Designing an antibody Fv against a FeoA-like domain

The target was the ferrous iron transporter FeoA-like domain-containing protein from Bacteroidota, or possibly one domain of it: MLRLSELIQGQKGMIRKIEDGPFAVQLMEMGFIIDKPVQVDHIAPFGDPIAVQIAGYVLSIRKADAAHVWVEL

The starting Fv, with heavy (H:) and light (L:) chains each numbered sequentially, was: VH: QVQLVQSGAEVKKPGASVKVSCKASGYTFTDYNINWMRQAPGQGLEWMGWIDPEEGYTKYADKFQGRVTFTLDTSISTAYMELSRLRSDDTAVYYCARFRRSLQYLDYWGQGTLVTVSS VL: DVVMTQSPLSLPVTLGQPASISCRSSQSLEQGPVVPILHWYLQKPGQSPQLLIYKDSNRYSGVPDRFSGSGSGTDFTLKISRVEAEDVGVYYCMQVVGPTSTFGQGTKLEIK

Predicted starting complex, target first:
Amino acid sequence: MLRLSELIQGQKGMIRKIEDGPFAVQLMEMGFIIDKPVQVDHIAPFGDPIAVQIAGYVLSIRKADAAHVWVEL
Amino acid sequence: QVQLVQSGAEVKKPGASVKVSCKASGYTFTDYNINWMRQAPGQGLEWMGWIDPEEGYTKYADKFQGRVTFTLDTSISTAYMELSRLRSDDTAVYYCARFRRSLQYLDYWGQGTLVTVSS
Amino acid sequence: DVVMTQSPLSLPVTLGQPASISCRSSQSLEQGPVVPILHWYLQKPGQSPQLLIYKDSNRYSGVPDRFSGSGSGTDFTLKISRVEAEDVGVYYCMQVVGPTSTFGQGTKLEIK
Repeated sequence: MLRLSELIQGQKGMIRKIEDGPFAVQLMEMGFIIDKPVQVDHIAPFGDPIAVQIAGYVLSIRKADAAHVWVEL
Repeated sequence: QVQLVQSGAEVKKPGASVKVSCKASGYTFTDYNINWMRQAPGQGLEWMGWIDPEEGYTKYADKFQGRVTFTLDTSISTAYMELSRLRSDDTAVYYCARFRRSLQYLDYWGQGTLVTVSS
Repeated sequence: DVVMTQSPLSLPVTLGQPASISCRSSQSLEQGPVVPILHWYLQKPGQSPQLLIYKDSNRYSGVPDRFSGSGSGTDFTLKISRVEAEDVGVYYCMQVVGPTSTFGQGTKLEIK
């Protein structure tokens, strides 16, 4: 498994785990749900934030927070 | 050319429902979300939510949750917005607009549909 | 519960002079996971809105270079370097936070 922050542009994974933390509930509310797909849409020029396709929309998420989401390719 | 063409003006009584259509052309319908907005006479734009025609996800603004429903007919590239239990302050021009997911903006807008709620 | 506040709400401008419109978000997302996105739209009289500036400062295709956007965090500005007659209308900021969008109240730009 990889952290979502480790994916490169265009990579798609299946969400397998969300680490406990201050934003875990907020991430779940935004569509980060176990066994749902996520795809890196693009990465900003300095590598942060990353834009991901999730739950029918695109979300700009900070790389540090994306690191708490684990995906299987 | 990308075009969104909405259904014609409607006059409704309080308590009724209205269903506004938005027919898309000039692009692959399932590649873009459709957002819905409204604008009361002399007032600003108000976001109502969106529908994802690829996977069927919806988002409704909290104010409209429970009264608005977004649906699709992909065979005719058409989105629908239905607003129920109408009141006089639902009188507005209703817009659909295409949402580009990657850049998260509304690039093409329908012409607007006036819905008048009066007794 | 995000509120986008625009200032001024009415903006009379002499042709050829600069104009500046501000937009402030009620919510700072500096510490959370989500990065908000801010856009500017123009609604000309009798028309549907049109995109001017996306992601704070990028001009949409066909938008003249006299339009510029700037800002970060909670405070954003749209500037017109030299107002022309065709610039008349209502300017809206719109903030996108995850799946949710919010418009400001609008700023009506008029010549005079």

Every structure and binding outcome here came from computation rather than experiment.

1. Once Q was changed to E at position L:31, the binder was predicted to grip about as tightly as the starting design, which remained the current lead. Both side chains only grazed target F23, so the added negative charge probably had little to act on.

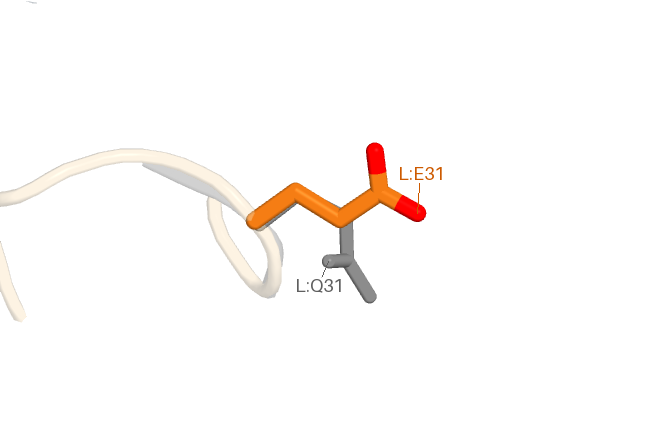
Q to E at position L:31, with the old side chain gray and the new one orange; target residues, blue in the close-ups, were too distant to draw here. Only one of the repeated predictions is pictured each time, with dashes for its possible hydrogen bonds; some don't hold up in repeat predictions, and the text doesn't count them.

2. With L to Q at position L:29 and D to V at position L:56, the modelled interaction was disfavoured, and the pair was dropped. L:Q29 kept leucine's backbone hydrogen bond to target R62, and neither residue at L:56 made lasting contact with the target. L:V34, however, lost its own backbone bond to target R62. That loss may have mattered, though this candidate could not show which change caused it.

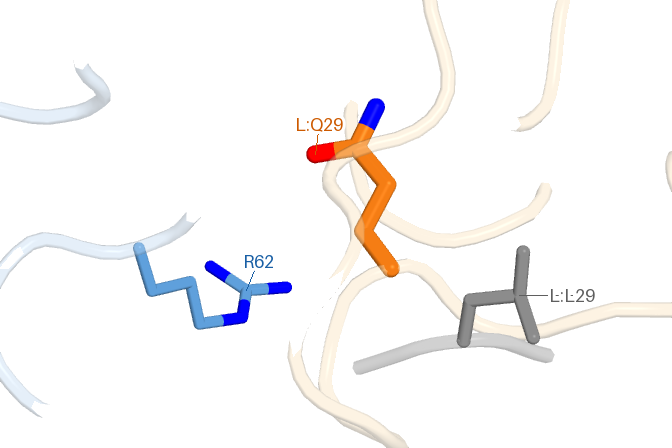
L to Q at position L:29, with target R62.

3. Given L to Q at position L:29 and L to Y at position L:38, the model expected essentially unaltered binding, so the current lead stood. L:29 again held its bond to target R62, as a main-chain bond can through a change of side chain. Neither leucine nor tyrosine at L:38 engaged the target steadily.

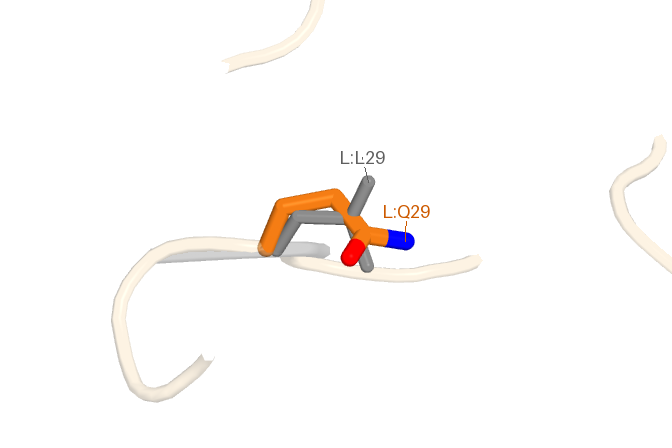
L to Q at position L:29, with no target residue near enough to draw.

4. Once S became L at position H:102 and V became L at position L:34, the predicted grip was far looser than the current lead's. H:S102 had hydrogen-bonded to target D41, while L:V34 had nestled against target M30 and L59 and bonded through its backbone to target R62. The candidate could not be placed reliably on the target. Losing a hydroxyl beside an acid, or crowding a hydrophobic patch, could each have been responsible.

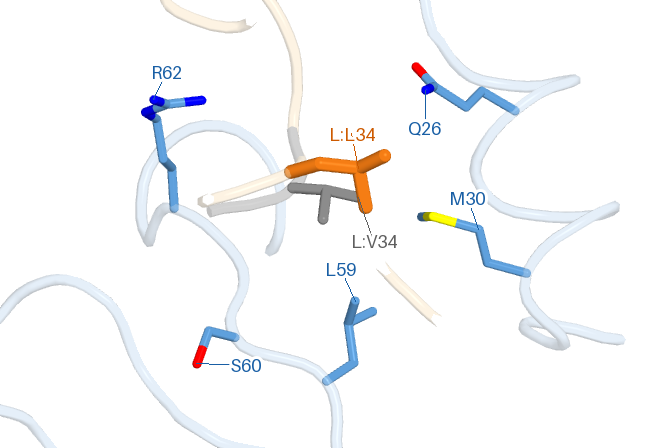
V to L at position L:34, with target Q26, M30, L59, S60 and R62.

5. With R to Q at position H:101 and G to L at position L:98, the computed interaction was strongly disfavoured. H:R101 had brushed target G56 and V58, and L:G98 had skimmed target Y57, V58 and L59. No trustworthy arrangement of the new complex emerged. Leucine may have lacked room where glycine sat, but the lost arginine was also a possible cause.

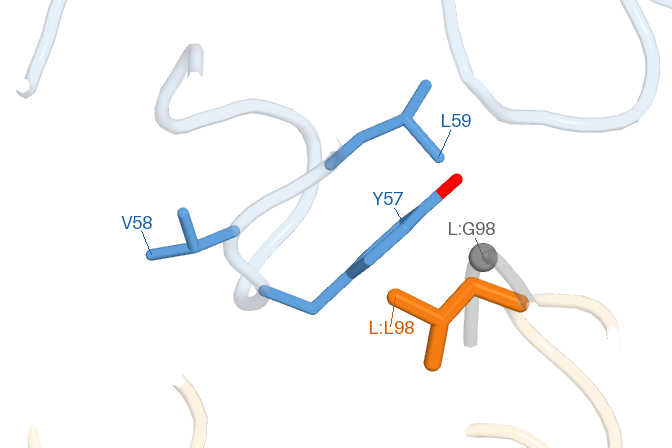
G to L at position L:98, with target Y57, V58 and L59.

6. Given Q to R at position H:104 and I to D at position L:37, the model expected improved binding, and this candidate became the current lead. H:Q104 had rested on target V58 and hydrogen-bonded to its backbone, whereas arginine only brushed target V58, L59 and S60. L:I37 had grazed target S60, and aspartate made no lasting contact. These thinner contacts did not explain the gain, and neither change could be credited alone.

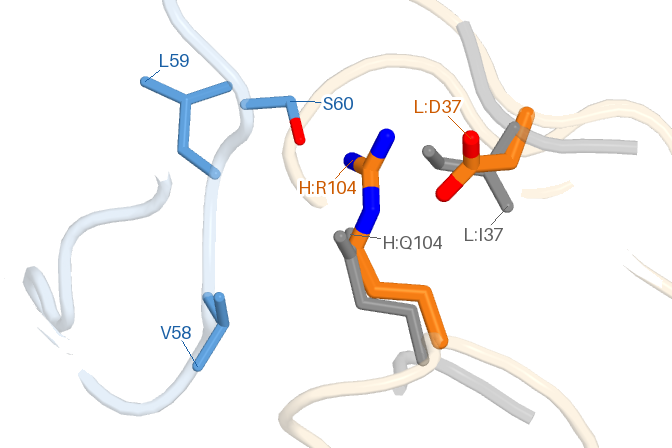
Q to R at position H:104 and I to D at position L:37, with target V58, L59 and S60.

7. Once Y became I at position H:57 and P became I at position L:99, the binder was expected to hold far more loosely than the current lead. H:Y57 had lain against target A55 and G56, and L:P99 against target Y57. The candidate's placement was too uncertain to read. Both changes replaced a ring with a branched side chain, which perhaps fitted these surfaces poorly.

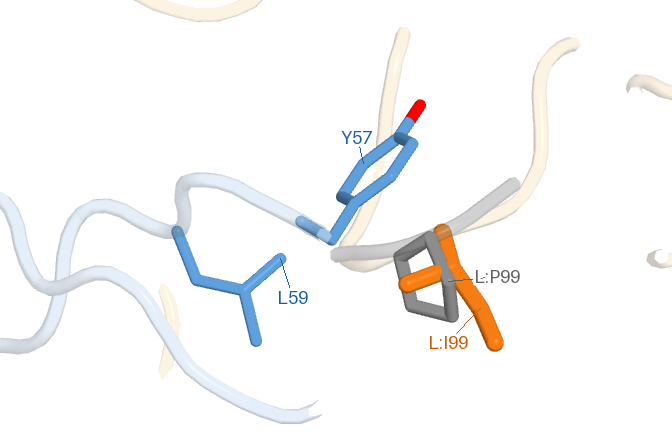
P to I at position L:99, with target Y57 and L59.

8. With D to V at position L:56 alone, the predicted interaction was strongly disfavoured. This CDR-L2 position had no stable contact with the target before or after, and H:R104 even gained a hydrogen bond to the backbone of target V58. The contacts left the decline unexplained, though the aspartate may have supported the antibody's own loops.

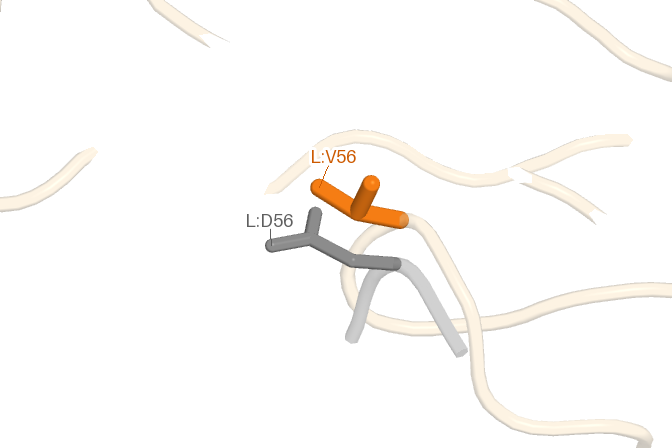
D to V at position L:56, with no target residue within drawing range.

9. Given Y to F at position L:60, the model expected about the same binding, and the change was not kept. Neither ring settled against the target, so the hydroxyl seemed dispensable. The bond from H:R104 to the backbone of target V58 appeared again, with no evident benefit.

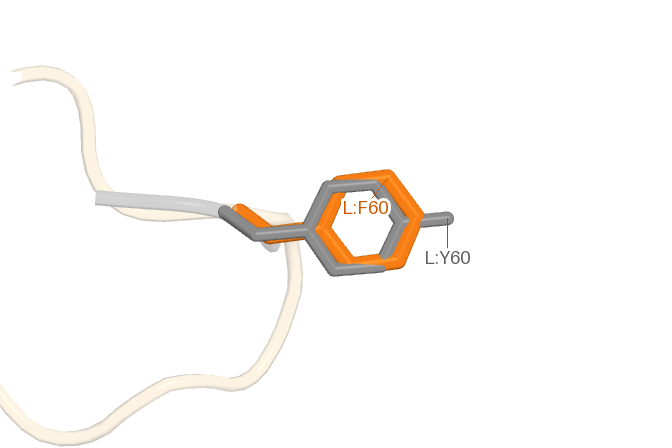
Y to F at position L:60, with no target residue close enough to show.

10. Once Y became T at position H:57 and R became W at position H:104, the modelled grip was far looser. In the current lead, the tyrosine covered target A55 and G56, and the arginine lightly touched target V58, L59 and S60. No dependable binding geometry was found for the candidate. Threonine may have covered too little surface, or tryptophan may have been too bulky beside the target strand.

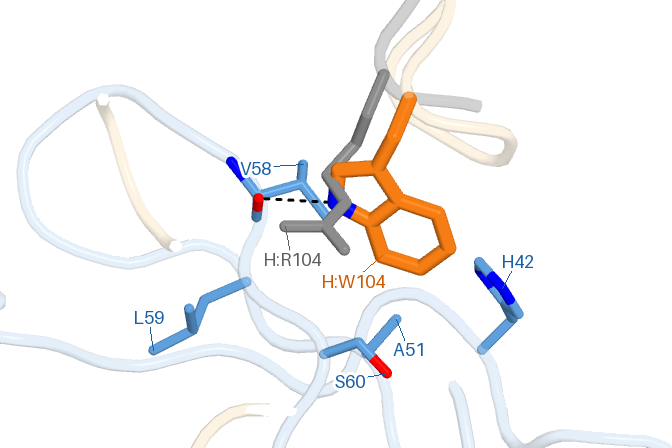
R to W at position H:104, with target H42, A51, V58, L59 and S60.

11. With P to K at position L:33 and V to W at position L:35, the computed interaction was disfavoured. L:K33 kept proline's packing with target F23 and D65, but lost that with target Q26 and L27, along with the backbone bond to target R62. L:W35 added target I61 to valine's contacts with target P49, S60 and R62, but lost the backbone bond to S60. Although H:R104 settled onto target V58, L:29 and L:32 released target R62, and L:V34 left target M30. The larger side chains seemed to have unseated CDR-L1.

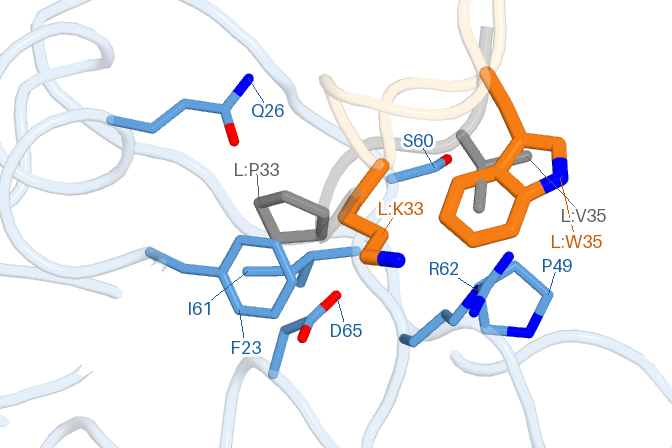
P to K at position L:33 and V to W at position L:35, with target F23, Q26, P49, S60, I61, R62 and D65.

12. Given Q to E at position L:31, now on the current lead from candidate 6, the model expected largely unaltered binding. As before, either side chain merely brushed target F23, and glutamine stayed.

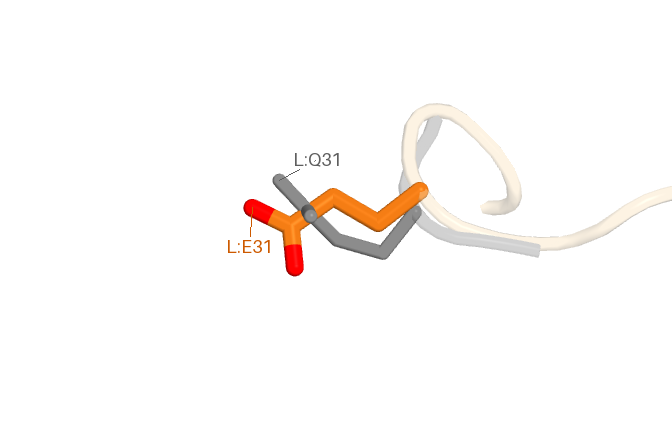
Q to E at position L:31, with no target residue near enough to appear.

13. Once L became Y at position L:38, the binder was predicted to grip more tightly, and this candidate became the current lead. Neither residue made sustained contact with the target, so any benefit was presumably indirect, perhaps through firmer support of the loops. The same change had brought no gain in candidate 3, alongside L:Q29 and before H:R104 and L:D37 arrived, suggesting that its value depended on the surrounding sequence.

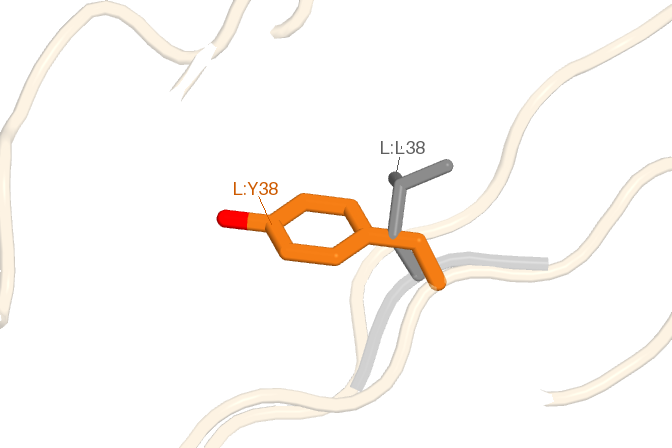
L to Y at position L:38, with no target residue within drawing range.

14. With P to D at position L:33, the modelled interaction was strongly disfavoured. Proline had fitted against target F23, Q26, L27 and D65, while aspartate retained only D65, bringing like charges together. The backbone bonds to target R62 from L:29, L:32, L:33 and L:34 all vanished. Charge repulsion and the loss of proline's rigid, nonpolar ring probably disturbed the whole loop.

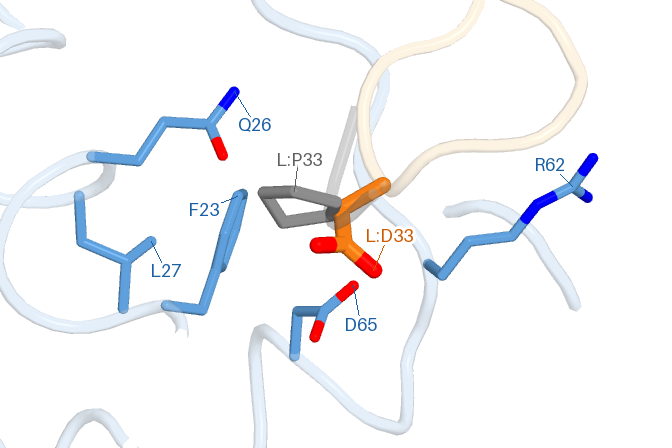
P to D at position L:33, with target F23, Q26, L27, R62 and D65.

15. Given L to Q at position L:29 and V to L at position L:97, the model expected improved binding, and both changes entered the current lead. L:29 kept its backbone bond to target R62, and L:97 had no steady partner on the target before or after. Elsewhere, H:R104 now packed against target L59, which may have helped. Earlier candidates containing L:Q29 had not gained, but neither change was tested alone, so the credit went to the pair.

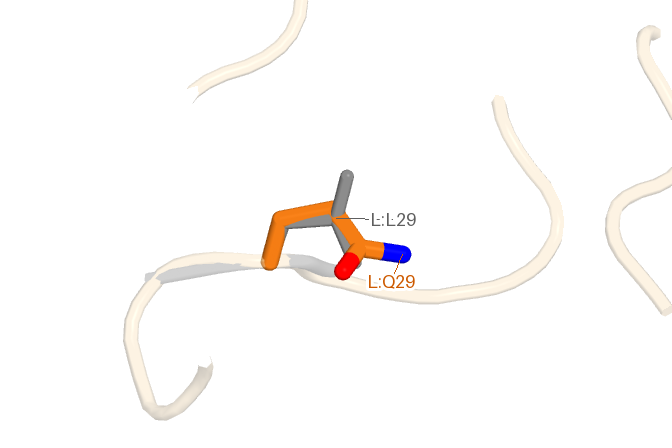
L to Q at position L:29, with no target residue close enough to show.

16. Once Y became W at position H:57 and G became W at position L:32, the predicted grip was looser than the current lead's. H:W57 covered target A55 and G56 as tyrosine had. L:W32 kept the backbone bond to target R62 and added packing against target Q26 and M30. The contacts did not account for the decline, although replacing a flexible glycine could have strained the loop.

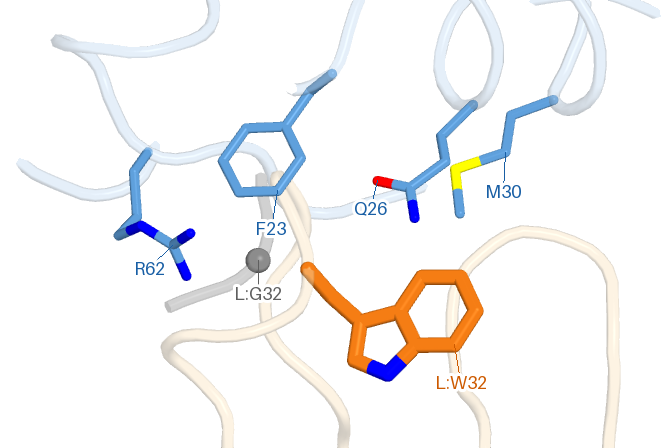
G to W at position L:32, with target F23, Q26, M30 and R62.

17. With Q to D at position L:31, the computed interaction was essentially unaffected, and the current lead stood. Aspartate only skimmed target F23, like glutamine and glutamate before it, so neither a shorter side chain nor a negative charge seemed to matter here.

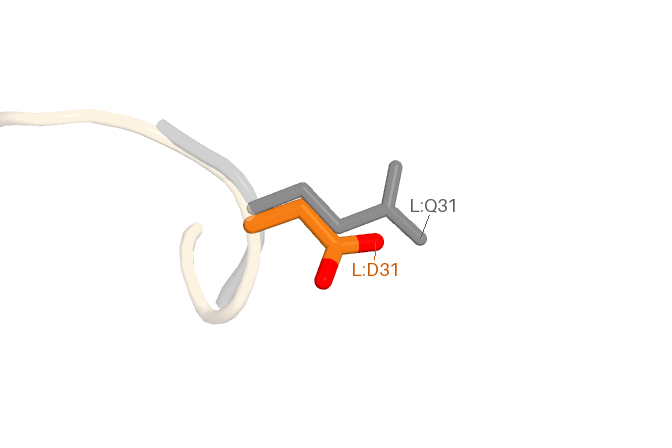
Q to D at position L:31, with no target residue near enough to draw.

18. Given Y to F at position H:57 and G to P at position L:98, the model expected greatly diminished binding. H:Y57 had rested on target A55 and G56, and L:G98 had grazed target Y57 and L59. The new complex was too uncertain to interpret. Phenylalanine removed only a hydroxyl, whereas proline added bulk and restricted the backbone, making L:98 the likelier cause, though an unproven one.

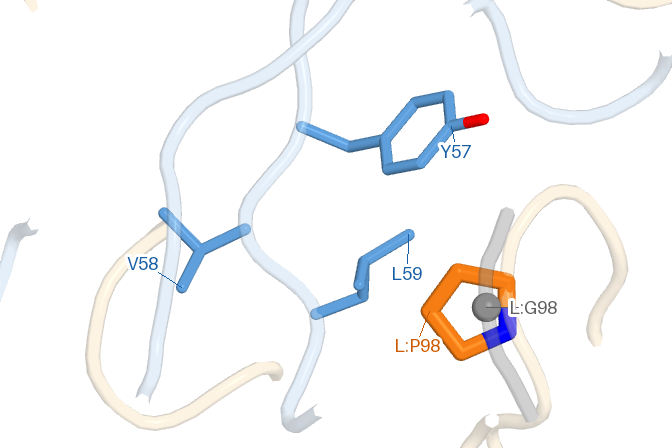
G to P at position L:98, with target Y57, V58 and L59.

The best design overall was candidate 15, predicted to bind far better than the start, with a confidently modelled interface. It carried Q to R at position H:104, L to Q at L:29, I to D at L:37, L to Y at L:38 and V to L at L:97.

Its sequence was: VH: QVQLVQSGAEVKKPGASVKVSCKASGYTFTDYNINWMRQAPGQGLEWMGWIDPEEGYTKYADKFQGRVTFTLDTSISTAYMELSRLRSDDTAVYYCARFRRSLRYLDYWGQGTLVTVSS VL: DVVMTQSPLSLPVTLGQPASISCRSSQSQEQGPVVPDYHWYLQKPGQSPQLLIYKDSNRYSGVPDRFSGSGSGTDFTLKISRVEAEDVGVYYCMQVLGPTSTFGQGTKLEIK

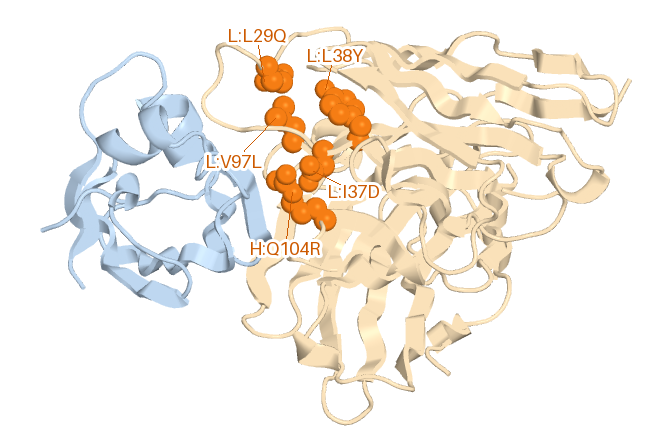
The whole final complex, with the target pale blue, the binder pale orange and the side chains that differed from the start as orange spheres.

Against this target, the predictions favoured a CDR-L1 whose backbone bonded to target R62 from L:29 and L:32 through L:34, and to target S60 from L:35. Compact, nonpolar side chains suited the heart of that loop: L:P33 against target F23, Q26, L27 and D65, L:V34 against target M30 and L59, and L:V35 against target P49 and R62. Beside it, L:P99 met target M30 and Y57.

On the heavy chain, the favoured design laid the aromatic H:W50 and H:Y57, together with H:D52, over the target's A55 to Y57 stretch. Small polar residues supplied hydrogen bonds, H:N33 to the backbone of target G56 and H:S102 to target D41, while the long H:R104 reached target L59.

The predicted gains came from candidates that left the central prolines, valines and aromatics intact and mostly altered side chains with little direct contact. The predictions argued against an acid at L:33 near target D65, and against valine at L:56 despite its lack of contact. Less certainly, because the changes came in pairs, they favoured keeping H:Y57, H:S102 and L:P99, retaining glycine at L:32 and L:98, and avoiding extra bulk at L:34 and L:35.